Binder design against a bacterial Trm112 family protein

The target was a Trm112 family protein from Bacteria.

Target sequence: MISKDLLDILCCPETKADLVLEGDSLISTDKATRRKYRIENDIPIMLIEESLQLTEDEWKQIMLKHGKPTE

Starting minibinder sequence: DEEEEEEEEDDDDAAAIIEAKIDALFDKMAAEFEDLEAIEEFALIVRGKLAKKILKEAKYKSKEELLARIEPIIKKLKKVFFREAELQRKK

Co-folded model of the target and the binder:
Amino acid sequence: MISKDLLDILCCPETKADLVLEGDSLISTDKATRRKYRIENDIPIMLIEESLQLTEDEWKQIMLKHGKPTE
Amino acid sequence: DEEEEEEEEDDDDAAAIIEAKIDALFDKMAAEFEDLEAIEEFALIVRGKLAKKILKEAKYKSKEELLARIEPIIKKLKKVFFREAELQRKK
Repeated sequence: MISKDLLDILCCPETKADLVLEGDSLISTDKATRRKYRIENDIPIMLIEESLQLTEDEWKQIMLKHGKPTE
Repeated sequence: DEEEEEEEEDDDDAAAIIEAKIDALFDKMAAEFEDLEAIEEFALIVRGKLAKKILKEAKYKSKEELLARIEPIIKKLKKVFFREAELQRKK
């Protein structure tokens, strides 16, 4: 389980946007890039080239779940 | 010459000491990386977020308690940054 201390201080390396924890991934709150960064062995992999890009629909559902803006 | 002196107990002094400790630990950690340009900007932002987080706790905790909070967080960050450096080298 990623620690809250670590989650509080990390951000998206591409856009510096805040992140939300969803499952075993950190999801960028930036709508244009919609990056998903996986967590392996409690270590988030904060590299753009290792990330995935969510569809707008997937991203919007996660933002709504976490009370974040979709626009 | 055990107890010398310093009488700086103001809130600004506590913030400066905490920020200096965070900066020193980040600089020590960063010296362990060979290829930092992709990480350096991110590390700087993360350093600022850590300072803000720790200083929010200053209302309720002693200086010693706050300083003791910083090092374990830096150890976790070191694992993040080393894994990133490792993956960048192996692509």

All structures and binding effects described here were computed, not measured, and would need to be confirmed by experiment.

1. The first step combined I45Y and V80I. Binder Ile45, on helix 2, lay against target Cys11 and Lys16, while Val80, on helix 3, touched target Pro44. The pair was predicted to be neutral, and the starting design remained the reference, the best design so far. Tyr45 kept the same partners and Ile80 also reached target Leu6 and Leu10, but small losses elsewhere may have offset that gain.

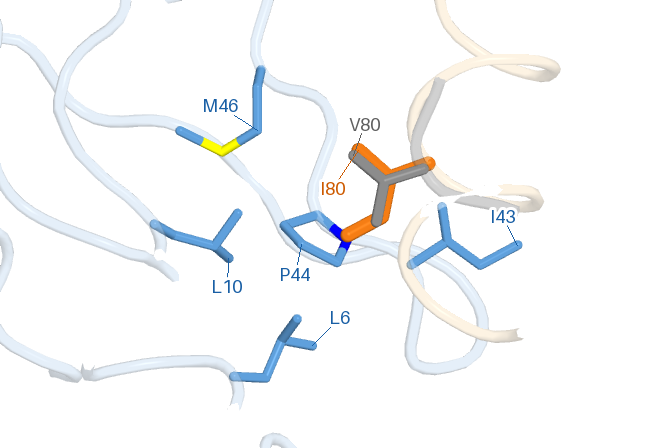
V80I beside target Leu6, Leu10 and Pro44, with the old side chain in gray, the new one in orange and target residues in blue. The close-ups each come from a single predicted structure, whose polar contacts are dashed; the discussion ignores those that don't recur across predictions.

2. I45D was paired with E84N. Binder Ile45 met target Cys11 and Lys16, and Glu84 touched target Met46 and Leu47, hydrogen-bonding to the Met46 backbone. This was a better predicted binder and became the reference. Asp45 formed a salt bridge with Lys16, while Asn84 hydrogen-bonded to the target backbone at both Pro44 and Met46. A neutral amide may suit that hydrophobic stretch better than a carboxylate, though neither change could be credited alone.

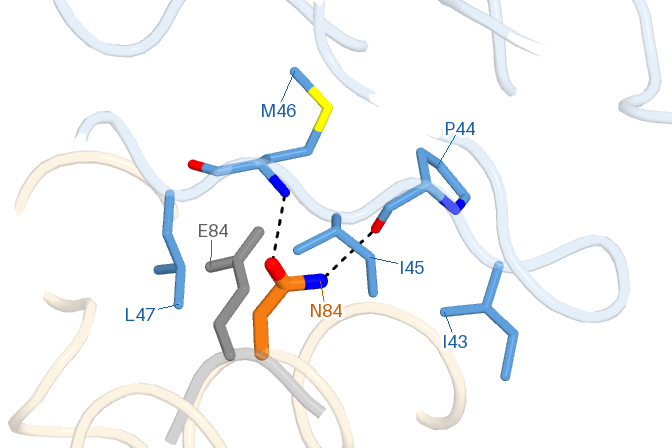
E84N beside the target segment from Ile43 to Leu47.

3. L77A shortened a helix 3 residue of the binder that rested on target Leu6 and Ile9. Predicted binding was much weaker, and the change was dropped. Ala77 hardly reached either partner, and binder Lys53 also lost touch with Ile9. The smaller side chain probably left a gap in a hydrophobic cluster.

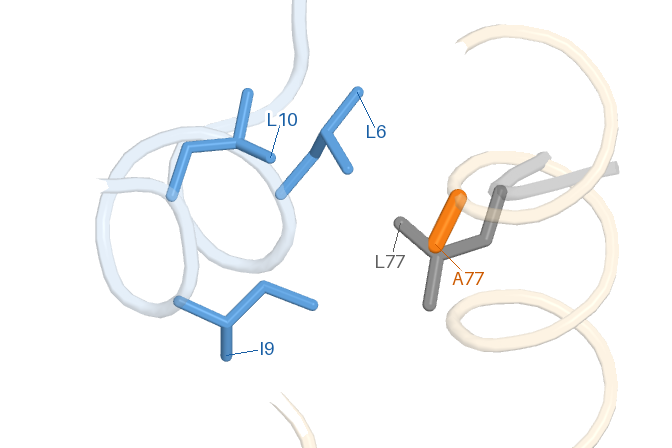
L77A with target Leu6, Ile9 and Leu10.

4. L77W enlarged the same binder leucine, in contact with target Leu6 and Ile9. The variant was less likely to bind, by the model, so Leu77 stayed. Tryptophan retained both partners, although binder Lys53 again came away from Ile9. With smaller and larger side chains both disfavored, the site seemed to need a good fit as well as hydrophobic surface.

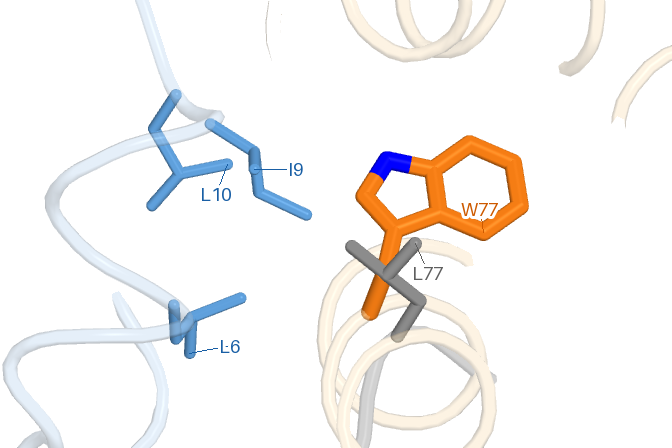
L77W with target Leu6, Ile9 and Leu10.

5. L50F and N84A altered binder Leu50, which touched target Ile9 from helix 2, and Asn84, which bonded to the target backbone at Pro44 and Met46. Predicted binding was about the same, and the reference stood. Phe50 still met Ile9, while Ala84 gave up the hydrogen bonds and touched target Leu47. Those bonds were apparently dispensable here, perhaps because a restored salt bridge from binder Arg83 to target Glu40 compensated.

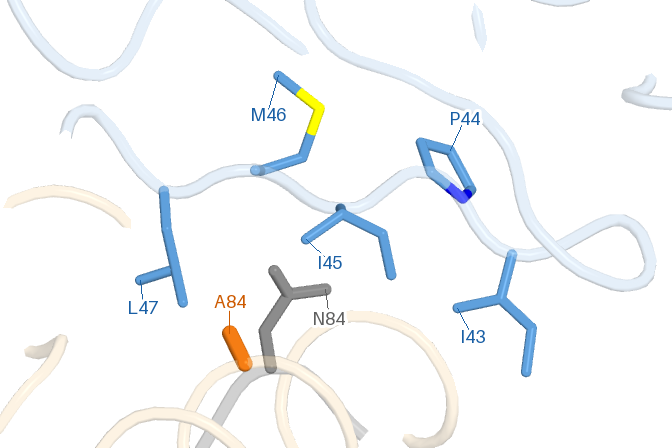
N84A beside target Pro44, Ile45, Met46 and Leu47.

6. K49R changed a helix 2 lysine of the binder that touched target Ile9 and Cys11, bonded to the Leu10 backbone and formed a salt bridge with Asp18. It was predicted to be beneficial and entered the reference. Arg49 kept these interactions and added hydrogen bonds to the target backbone at Asp8 and Ile9. Its broad guanidinium group probably suited the carbonyls exposed where the target's helix ends, serving them and Asp18 at once.

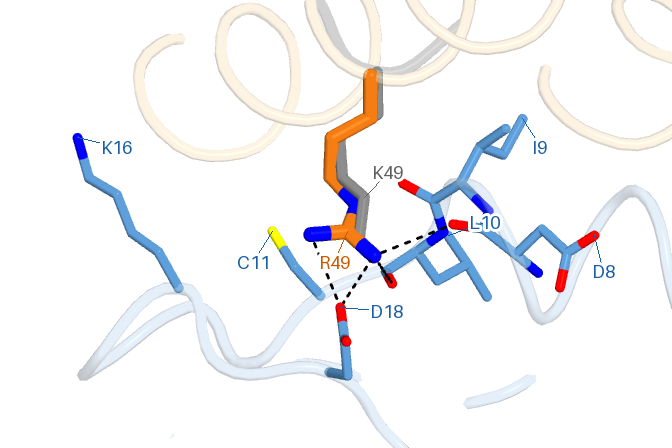
K49R with target Asp8, Ile9, Leu10, Cys11 and Asp18.

7. V80T placed a hydroxyl in the binder valine that lay against target Pro44. The result was a poorer predicted binder and was set aside. Thr80 still touched Pro44, but binder Arg49 lost its bond to the target Leu10 backbone. Since threonine and valine are similar in shape, the likely cost was a polar group in nonpolar surroundings.

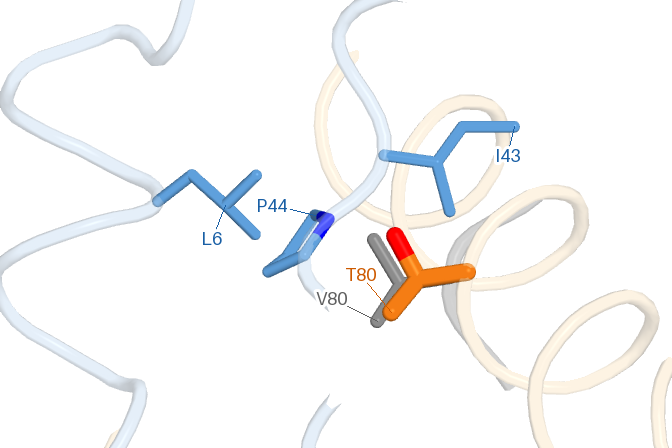
V80T with target Leu6, Ile43 and Pro44.

8. D45Q removed the charge from binder Asp45, the salt-bridge partner of target Lys16. The model found binding about as likely as before, and Asp45 was retained. Gln45 stayed against Lys16 without the ionic pairing. That bridge therefore seemed to contribute little, making it a doubtful explanation for the gain in step 2.

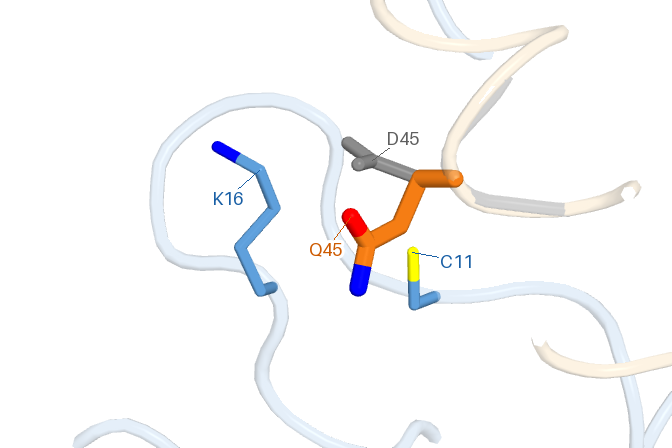
D45Q with target Cys11 and Lys16.

9. V46L and K53R both lay on helix 2. Binder Val46 touched target Ile9 and Leu10, while Lys53 touched Ile9 and formed salt bridges with Asp5 and Asp8. The pair was predicted to be strongly deleterious and was discarded. Leu46 held only Leu10, and Arg53 only Asp8. Although both changes were chemically conservative, their new shapes may have spoiled the fit around Ile9, and their separate effects were unknown.

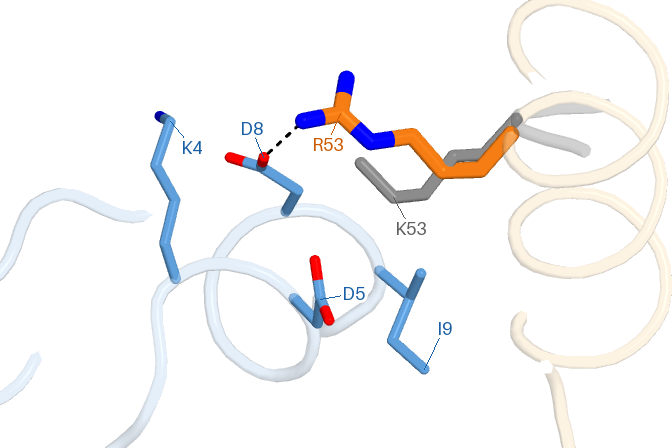
K53R with target Asp5, Asp8 and Ile9.

10. A38K came with K91Q. Binder Ala38, on helix 2, had no steady target partner, and the C-terminal Lys91 formed a salt bridge with target Glu49. This design was more likely to bind, by the model, and became the reference. Lys38 likewise made no lasting contact, while Gln91 hydrogen-bonded to target Glu50. This exchange of polar partners did not clearly explain the improvement, which could have come from either change.

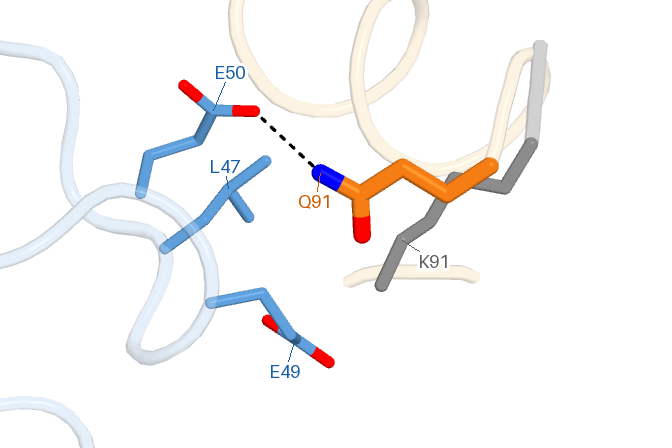
K91Q with target Leu47, Glu49 and Glu50.

11. E5A and K76A replaced binder Glu5, a loop residue without steady target contact, and Lys76, which hydrogen-bonded from helix 3 to target Ser3. Predicted binding was essentially unchanged, as was the reference. Ala5 remained uninvolved, and Ala76 only grazed target Leu6. The bond to Ser3 was probably of little value.

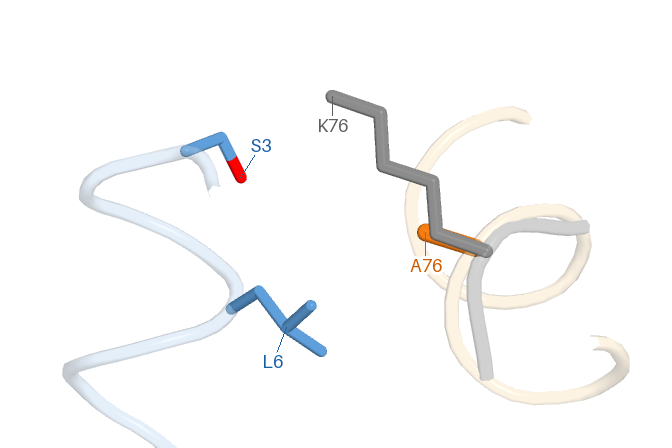
K76A with target Ser3 and Leu6.

12. I73L exchanged binder Ile73, which lay on helix 3 against target Asp5, for its isomer. The change was predicted to be neutral and was not kept. Leu73 additionally reached target Leu6 and Ile9, but binder Lys53 lost Ile9 and Lys76 lost Ser3. The contacts seemed to be redistributed with no net benefit.

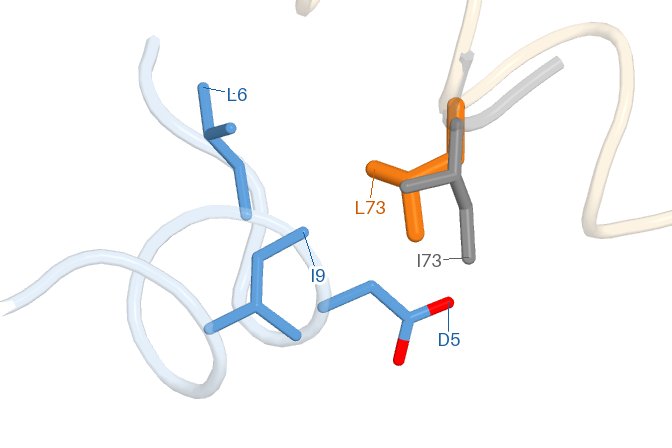
I73L with target Asp5, Leu6 and Ile9.

13. V46I and L87I changed binder Val46, against target Ile9 and Leu10, and Leu87, on helix 3 against target Ile45. The variant was a comparable predicted binder, leaving the reference in place. Ile87 extended to target Leu47 and Glu50. Unlike leucine in step 9, Ile46 kept both partners, possibly because it shares valine's branching next to the backbone.

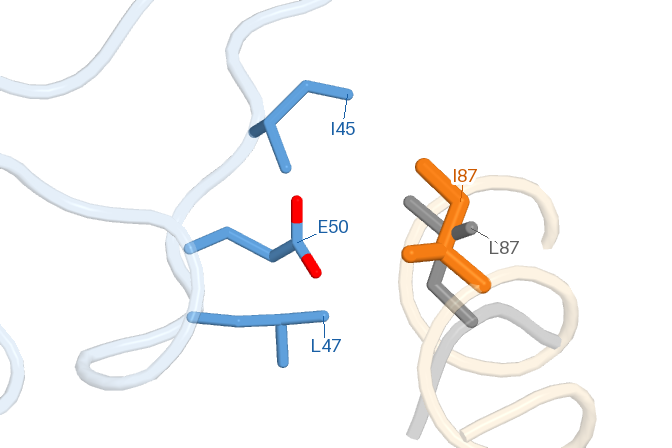
L87I with target Ile45, Leu47 and Glu50.

14. R49W was combined with Q88R. Binder Arg49 bonded to target Asp18 and the backbone from Asp8 to Leu10, and Gln88, on helix 3, touched target Leu47. The variant was far less likely to bind, by the model, and was rejected. No reliable bound arrangement emerged, so new contacts could not be assigned. Tryptophan could hardly have reproduced arginine's polar network, though Q88R may also have contributed.

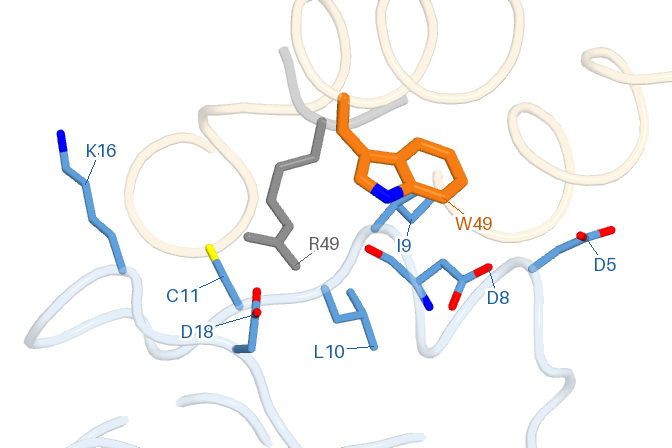
R49W, with the variant laid onto the earlier design's pose, near target Asp8, Ile9, Leu10 and Asp18.

15. R49T and I73V shortened binder Arg49, with its bonds to the target backbone and Asp18, and Ile73, which touched target Asp5. Predicted binding was much weaker, and neither was adopted. Val73 kept its partner, whereas Thr49 had no steady contact and binder Lys53 lost its bridge to Asp5. Threonine's short reach was the likelier cause, although it was not tested alone.

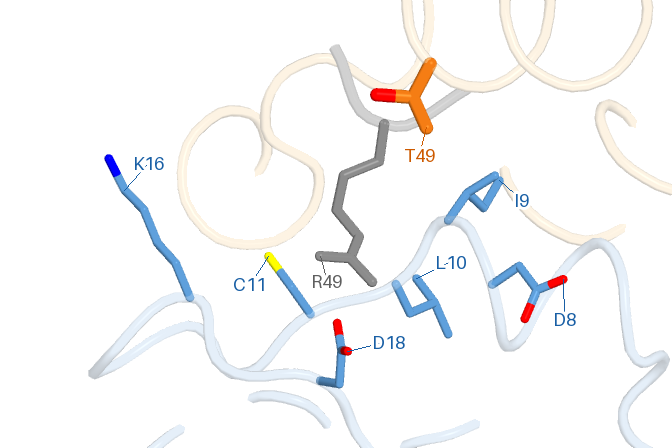
R49T with target Asp8, Ile9, Leu10 and Asp18.

16. L50A and K76E altered binder Leu50, against target Ile9, and Lys76, bonded to target Ser3. Together they were predicted to be deleterious, and the reference held. Ala50 still touched Ile9, while Glu76 bonded to Ser3, including its backbone, and met target Leu6. Thinner cover over Ile9, or a new negative charge near the target's acidic helix, may have outweighed the added contacts.

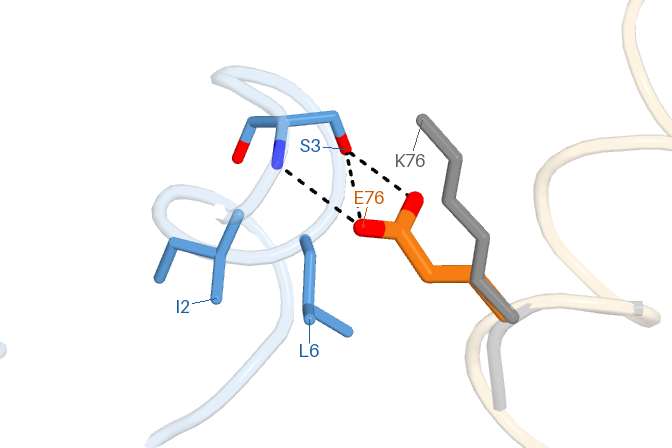
K76E with target Ile2, Ser3 and Leu6.

17. L50M came with I54K, both on helix 2. Binder Leu50 touched target Ile9, while Ile54 had no steady target partner. This was a much poorer predicted binder and was not carried forward. Met50 still met Ile9 and Lys54 made no lasting contact, so the interface offered little explanation. A charge at position 54 might have disturbed the binder's own helix packing.

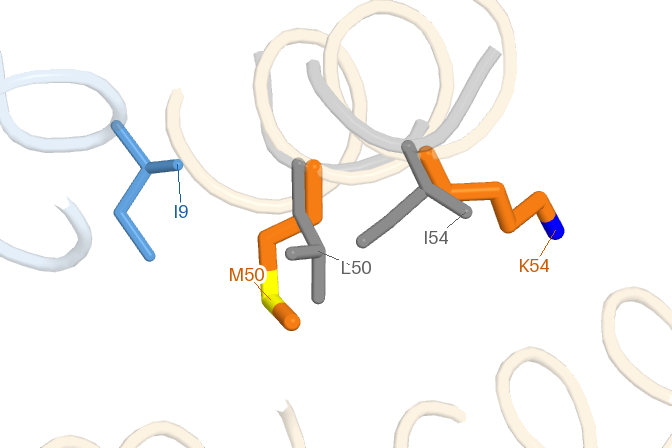
L50M and I54K, shown with target Ile9.

18. D45P and L77H replaced binder Asp45, beside target Cys11 and Lys16, and Leu77, against target Leu6 and Ile9. The model predicted far weaker binding, and both were dropped. Pro45 touched only target Pro13, and binder Phe42 lost Cys11 and Pro13. His77 bonded to target Asp5 but lost Ile9. Proline could have distorted helix 2, and histidine brought polarity into a hydrophobic site, so either might have been responsible.

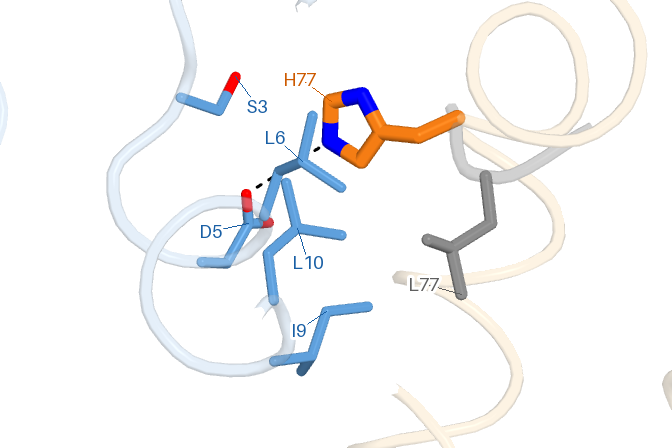
L77H with target Asp5, Leu6 and Ile9.

19. D45G and R49Q removed the binder's salt bridges from Asp45 to target Lys16 and from Arg49 to target Asp18. Predicted binding was weaker, and the reference was retained. Gly45 only brushed target Ile9 and Cys11, while Gln49 touched Ile9 without arginine's backbone bonds. Losing that network probably mattered, though glycine may also have loosened helix 2.

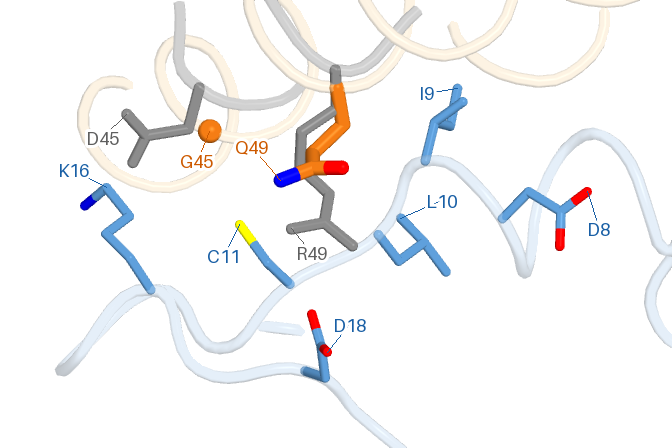
R49Q and D45G with target Asp8, Ile9, Leu10, Cys11, Lys16 and Asp18.

The best design was the reference from step 10, carrying A38K, I45D, K49R, E84N and K91Q. It was a far better predicted binder than the starting design, and its interface was modelled with confidence.

Final sequence: DEEEEEEEEDDDDAAAIIEAKIDALFDKMAAEFEDLEKIEEFALDVRGRLAKKILKEAKYKSKEELLARIEPIIKKLKKVFFRNAELQRKQ

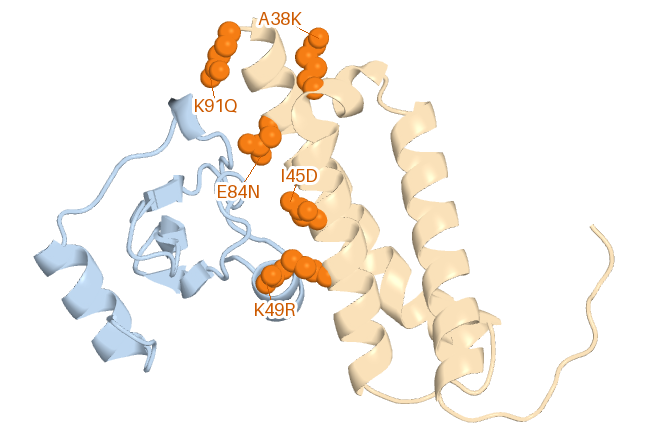
The whole final complex, with the target in pale blue, the binder in pale orange and side chains that differ from the start as orange spheres.

For this target, the predictions favored hydrophobic cover around its Leu6, Ile9, Leu10 and Pro44, supplied by helices 2 and 3 of the binder. They preferred leucine at binder position 77 and a nonpolar residue at 80. Valine or isoleucine suited position 46, and leucine or phenylalanine suited 50. Binder Phe42 also lay across target Leu10, Cys11, Pro13 and Met46, but was never varied.

Among polar residues, the predictions most clearly favored arginine at binder position 49, able to reach both target Asp18 and the backbone from Asp8 to Leu10. Binder Lys53, paired with target Asp5 and Asp8, appeared worth preserving, although it was only tested alongside another change. Positions 45, 73, 84 and 87 tolerated alternatives, as did 76 when given alanine, and extra contacts alone did not ensure stronger predicted binding.

The predictions argued against a much smaller or larger residue at binder position 77 and a hydroxyl at 80. Less certainly, because the changes came in pairs, they disfavored losing Arg49, placing histidine at 77, putting proline or glycine at 45, and introducing a charge at 54.